Scientist: The target is an acyl-CoA thioester hydrolase from Actinomycetes: MTTVYEFTPRYLEVDMQGVMFNGWYLTYVDEAMTHFIDTRGVPYSRWQELGVDVQLAHADLDWKAGIGFGDRVQVPVRTTRIGTKSFTLEFEFRRGEDVACAVSVVYVVVSADGSGSTAIPPEIAAAIG

The starting minibinder is: HIRRLPRVDITVVLESGTRVRVVTSDDGFKLDITTDYPEDAFKHNSEELREEVFEVLEYLFFLI

Co-folded model of the target and the binder:
């Protein structure tokens, strides 16, 4: 089952040329990632219970078109890699069939006590896989 | 509604160690963000990271 986040840009997020400012895309990526883990049954509170947190290690955003006020944007999210301590999610900001922005994010799992990176808990790896 | 920008290829290194590379061209806009996580395991609040990157983008778009 593909997890899809949906939003419409808010007035304040759109610039004078009628397009959503590039900086807001990361906010929506975080929202989409939050929605993804919620839907998969491992909400952020569960990560905390397991003694882990998640940190962005790398992100690549590639804009192909702008998104404007009034656009209904769908953001399908999928896991493309699960490593020992890290995983990759891919996000597509879509207006219908058109991809406006393609995003790839590498997340690293870290110990909640700040001691460093740690293995992905099996429960989380199973849920996002 | 594709925004057209001057040609830019710059890298900003933040105090946190995060590297932000912005590349613009006639073909589009790319953003590459790399944190310093593997070696120094500093935990970045996702909100703090987003705010840092947002500020960089605002500054760059204001200048160009």
């Amino acid at each position: 089952m593909t997890t899809v986040y949906e939003f419409t840009p808010r007035y304040l997020e759109v610039d004078m040329q009628g397009v959503m400012f590039n900086g807001w895309y990361l906010t929506y990526v975080d929202e989409a990632m939050t929605h993804f883990i919620d839907t998969r049954g491992v909400p952020y509170s569960r990560w905390q219970e397991l003694g882990v947190d998640v940190q962005l290690a790398h992100a690549d955003l590639d804009w192909k078109a702008g998104i404007g006020f009034g656009d209904r944007v769908q953001v399908p999210v999928r896991t493309t890699r699960i490593g020992t301590k890290s995983f990759t999610l891919e996000f597509e900001f879509r207006r219908g069939e058109d991809v406006a922005c393609a995003v790839s994010v590498v997340y690293v799992v870290v110990s909640a006590d700040g001691s460093g990176s740690t293995a992905i808990p099996p429960e989380i790896a199973a849920a996002i896989g | 509604h594709i925004r057209r920008l001057p040609r830019v290829d710059i890298t900003v290194v933040l105090e946190s160690g995060t590297r932000v590379r912005v590349v613009t061209s006639d073909d589009g806009f790319k953003l590459d963000i790399t944190t310093d996580y593997p070696e120094d395991a500093f935990k970045h609040n996702s909100e703090e990271l987003r705010e840092e990157v947002f500020e960089v983008l605002e500054y760059l778009f204001f200048l160009i």

All structures and binding effects discussed here are computed, not measured.

What does changing binder Ile33 to Gln, in strand 3, do?

Colleague: Predicted binding is reduced. Ile33 rests against target Leu26 and Ala59, while the mutant cannot be placed reliably. A polar amide probably suits that nonpolar patch poorly.

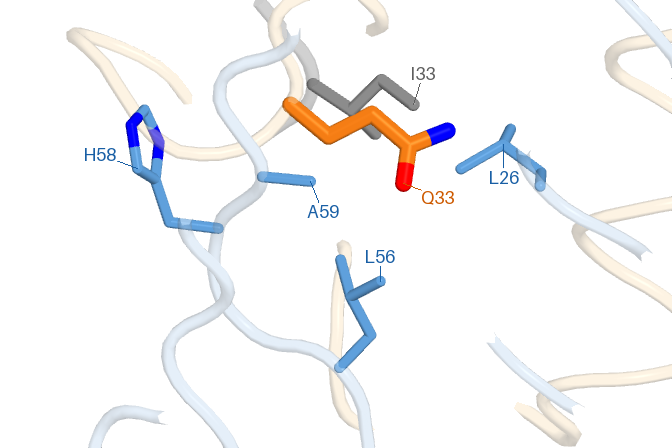
Ile33 to Gln overlaid on the earlier pose, with the old side chain gray, the new one orange, and target Leu26, Leu56, His58 and Ala59 blue. Here and below, any dashes link polar atoms that lie close in one sampled model; a bond that most other predictions lack is treated as absent in the text.

Scientist: And Phe29 to Tyr, in a binder loop?

Colleague: Predicted affinity falls. Phe29 touches target Asn22 and Trp63. The added hydroxyl may be hard to accommodate, but there is no dependable pose to show why.

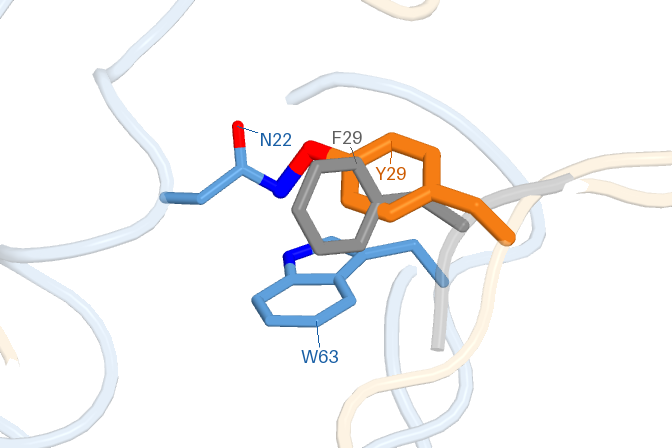
Phe29 to Tyr beside target Asn22 and Trp63.

Scientist: What about Thr35 to Ile, in strand 3?

Colleague: The modelled interaction gets much stronger, making this mutant the incumbent. Threonine's side chain hydrogen-bonds to the backbone of target Leu56 and Ala57. Isoleucine instead packs against both, keeping the main-chain bond to Ala57 as the binder shifts. This spot seems to reward nonpolar contact over a hydroxyl.

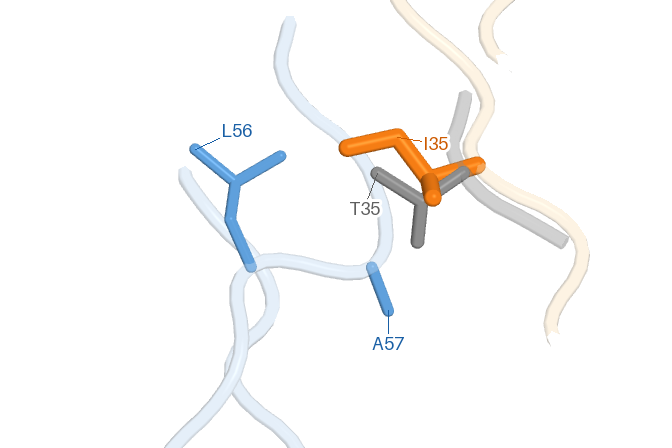
Thr35 to Ile with target Leu56 and Ala57.

Scientist: Suppose we add Asp32 to Asn and Ile33 to Val in the strand, with Glu58 to Lys in the helix?

Colleague: Predicted binding is improved, and all three carry forward. Asp32 sits near the target's negative Asp60, whereas Asn32 hydrogen-bonds to it, plausibly relieving repulsion. Val33 loses target Leu26 but gains a backbone bond to His58, and Lys58 bonds to target Thr27 as glutamate does. No single substitution can take the credit.

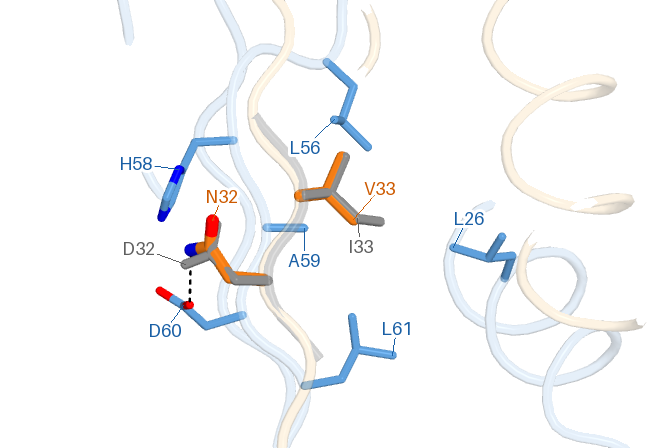
Ile33 to Val and Asp32 to Asn near target Leu26, His58, Ala59 and Asp60.

Scientist: How about Phe42 to Leu in a loop, with Arg50 to Lys and Phe62 to Ile in the helix?

Colleague: The modelled interaction gets weaker. Leu42 trades target Gln55 and Val110 for Gly116, and Ile62 loses target Phe21, Gly23 and Trp24. Lys50 keeps the salt bridge to target Asp53 but no longer packs against Tyr44. Lost packing may be the shared cause.

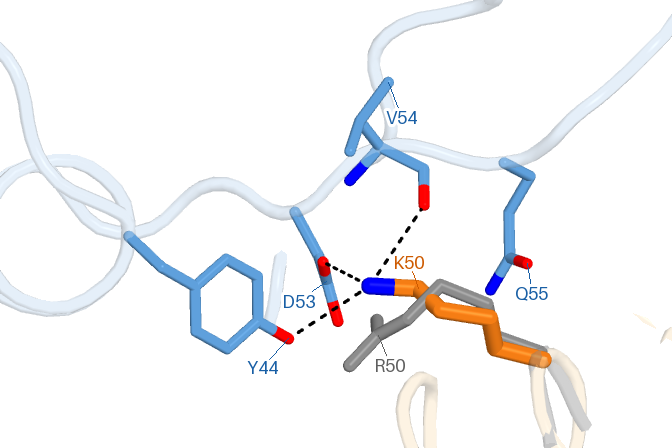
Arg50 to Lys with target Tyr44, Asp53 and Val54.

Scientist: And Lys30 to Tyr in the strand, plus Ser46 to Arg and Arg50 to Thr in the helix?

Colleague: Predicted affinity falls sharply. Ser46 and Arg50 both hold target Asp53, while their replacements engage target Asp30 in a different pose. Tyr30 adds contact with target Lys64. Losing the hold on Asp53 may matter, though the effects are entangled.

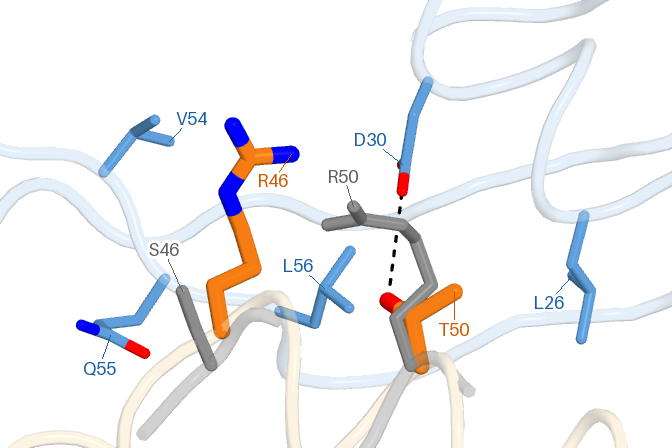
Ser46 to Arg and Arg50 to Thr near target Asp30 and Leu56, with the old binder overlaid on the new pose.

Scientist: What does Lys30 to Glu do alone?

Colleague: It reduces predicted binding. Lys30 lies against target Asp62, whereas glutamate forms a salt bridge with target Lys64. The binder shifts and its backbone pairing rearranges, which may cost more than the bridge gains.

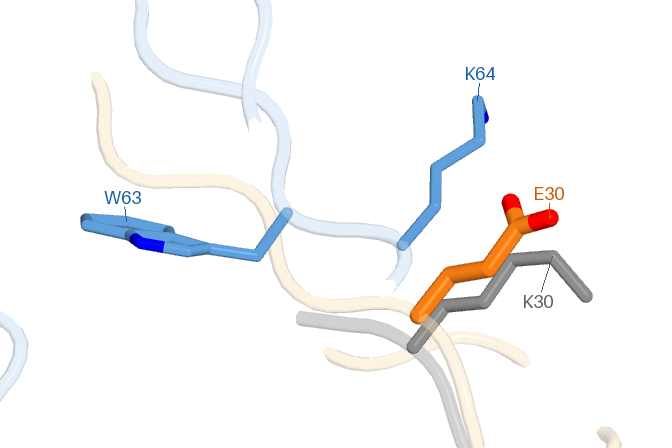
Lys30 to Glu near target Trp63 and Lys64, with the old binder overlaid on the new pose.

Scientist: What about Leu31 to Val and Asn32 to Tyr in the strand, with Phe61 to Tyr in the helix?

Colleague: The modelled interaction is far weaker. Phe61 nestles among target Asn22, Gly23, Leu26 and Leu61, but Tyr61 meets target Asp15 and Phe21 in another pose. Val31 pairs with target Trp63 instead of Leu61, and Tyr32 leaves target His58 and Asp60 for Asp62. The strand appears to slip along its partner, though any of these substitutions could be responsible.

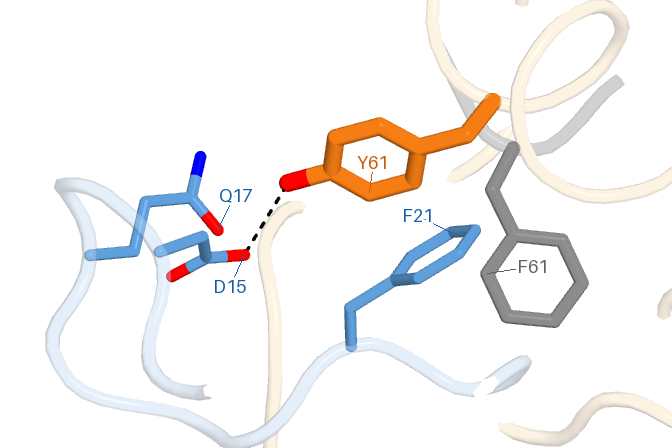
Phe61 to Tyr near target Asp15 and Phe21, with the old binder overlaid on the new pose.

Scientist: And binder Phe61 to Trp?

Colleague: Predicted affinity falls. Tryptophan occupies the same site, exchanging target Asn22 for Tyr25, while binder Lys58 loses its bond to target Thr27. The larger ring may fit less comfortably.

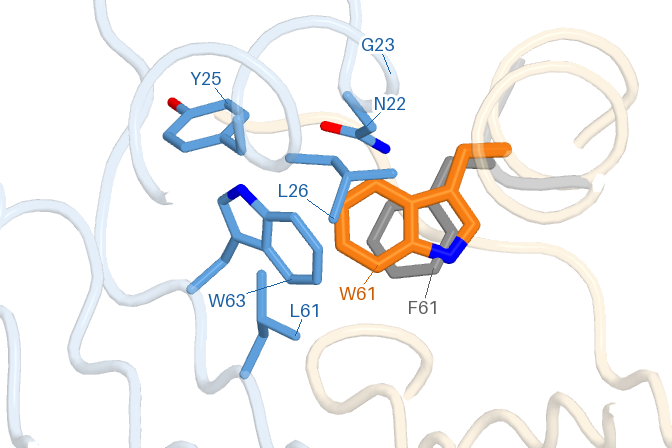
Phe61 to Trp among target Asn22, Gly23, Tyr25, Leu26 and Leu61.

Scientist: Back in the strand, how does Ile35 to Val fare?

Colleague: Predicted binding is essentially unchanged, so Ile35 stays. Valine loses target Leu56 but keeps its packing and backbone bond with Ala57. Binder Tyr37 now touches Leu56, perhaps compensating.

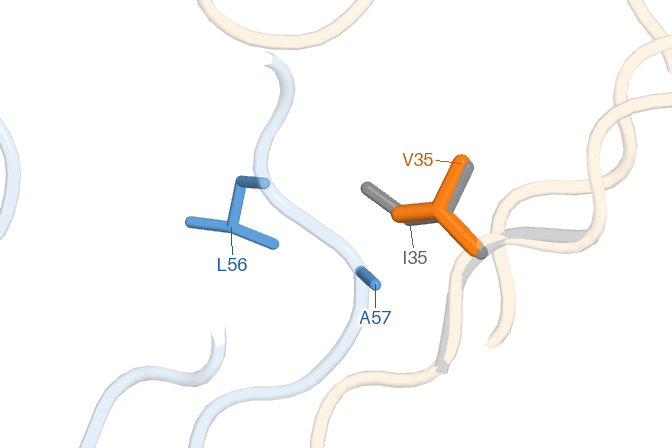
Ile35 to Val with target Leu56 and Ala57.

Scientist: And binder Asn32 to Ala?

Colleague: Predicted affinity holds about level, and the incumbent stays. Alanine only grazes target His58, Ala59 and Asp60, so asparagine's hydrogen bonds there seem dispensable.

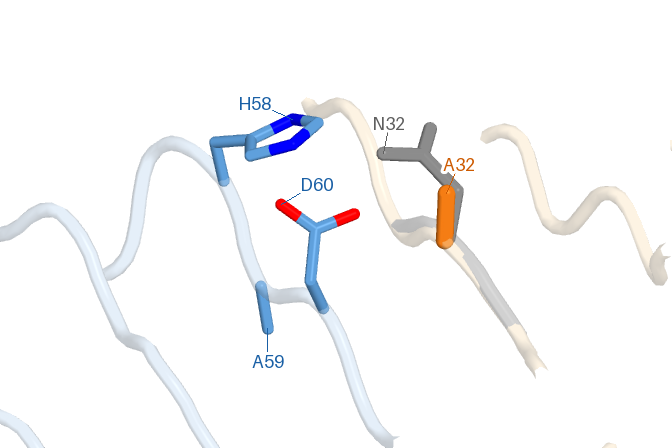
Asn32 to Ala beside target His58, Ala59 and Asp60.

Scientist: What about Phe62 to Asp, near the helix's end?

Colleague: The modelled interaction is about as strong, and Phe62 is retained. Ring packing against target Phe21, Gly23 and Trp24 gives way to a hydrogen bond with the Gly23 backbone, which may offset the loss.

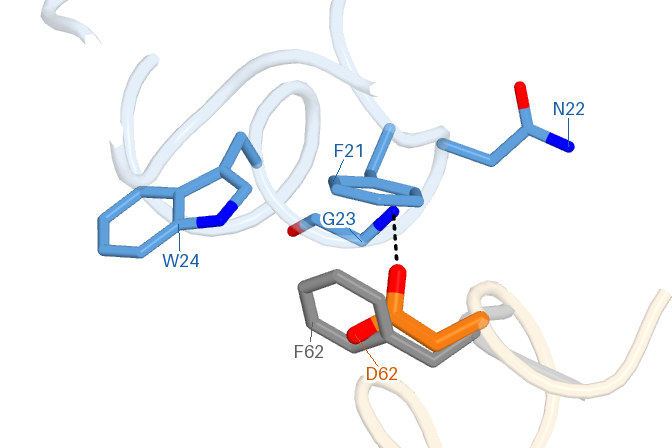
Phe62 to Asp with target Phe21, Gly23 and Trp24.

Scientist: And its neighbour, Phe61 to His?

Colleague: Predicted binding is greatly reduced. Like tyrosine, histidine leaves the site by target Leu26 and Leu61, bonding to Asp15 and touching Phe21 as the binder docks differently. A more polar ring apparently suits that hydrophobic site poorly.

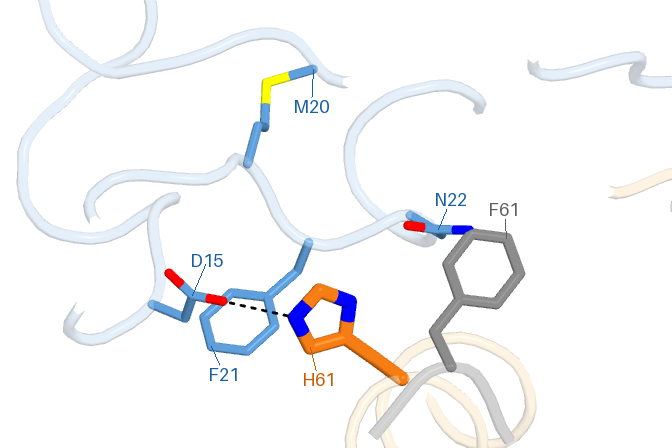
Phe61 to His near target Asp15 and Phe21, with the old binder overlaid on the new pose.

Scientist: How about Val33 to Leu in the strand, with loop substitutions Tyr37 to Gly and Phe42 to Ile?

Colleague: There is a large fall in predicted affinity. Leu33 keeps target Ala59 but loses the bond to His58. Glycine gives up Tyr37's contacts with target Gln55 and Leu56, and Ile42 loses target Val110. A looser, less well packed loop is one possible explanation.

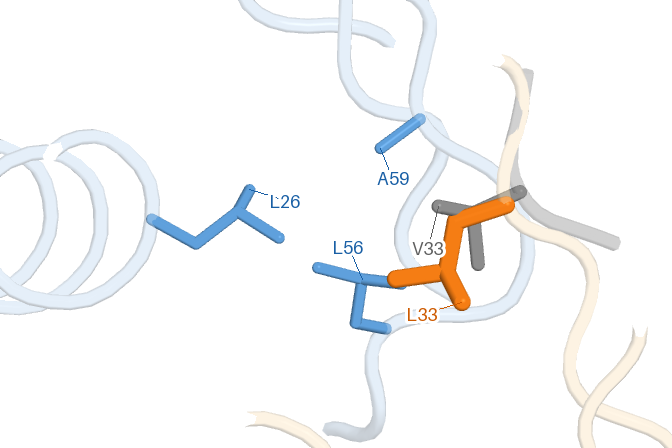
Val33 to Leu with target Leu26, Leu56 and Ala59.

Scientist: And Leu5 to Tyr and Phe42 to Ile in the loops, with Arg50 to Trp in the helix?

Colleague: The modelled interaction weakens. In a changed pose, Tyr5 bonds to target Asn22 instead of touching Trp63, and Ile42 only brushes target Gln55. Trp50 exchanges target Tyr44 and Asp53 for Leu26, Asp30 and Leu56. The missing salt bridge may contribute.

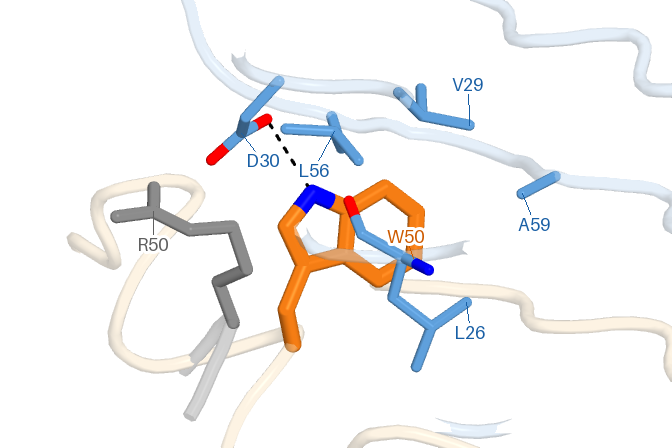
Arg50 to Trp near target Leu26, Asp30 and Leu56, with the old binder overlaid on the new pose.

Scientist: What does Asn32 to Val do in the strand?

Colleague: It leaves predicted binding about the same, so Asn32 remains. Valine drops the hydrogen bonds to target His58 and Asp60 and makes little contact, again suggesting that they add little.

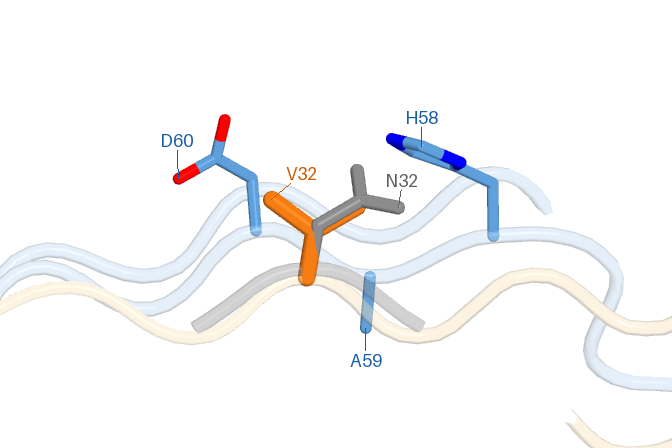
Asn32 to Val beside target His58, Ala59 and Asp60.

Scientist: Which design is best overall?

Colleague: The incumbent carrying Asp32 to Asn, Ile33 to Val, Thr35 to Ile and Glu58 to Lys, with predicted binding much improved over the start: HIRRLPRVDITVVLESGTRVRVVTSDDGFKLNVTIDYPEDAFKHNSEELREEVFEVLKYLFFLI

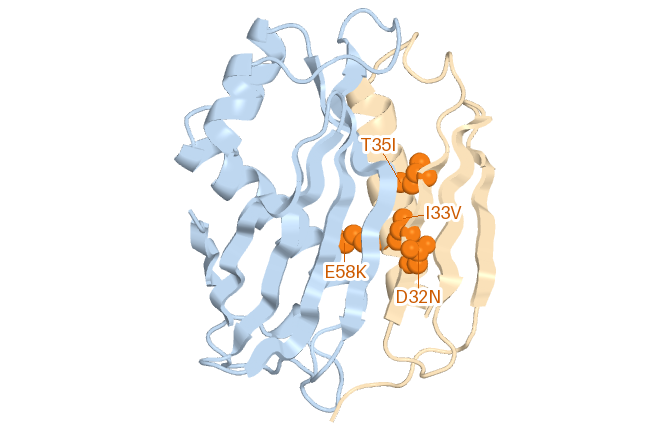
The final complex, with the target pale blue, the binder pale orange and the side chains that differ from the start as orange spheres.

Scientist: So what does this target want from a binder?

Colleague: The predictions favor a strand that pairs with the backbone of target Ala57, Ala59, Leu61 and Trp63. On the binder, they favor isoleucine or valine at 35, a nonpolar side chain at 33, and phenylalanine at 61 against target Leu26 and Leu61. Binder position 32 accepts asparagine, alanine or valine, and 62 tolerates aspartate.

Combined mutants suggest, less firmly, keeping binder Tyr37 and Phe42 against target Gln55, and binder Ser46 and Arg50 against target Asp53. The predictions disfavor glutamine at binder position 33, tyrosine at 29, glutamate at 30, and larger or more polar rings at 61.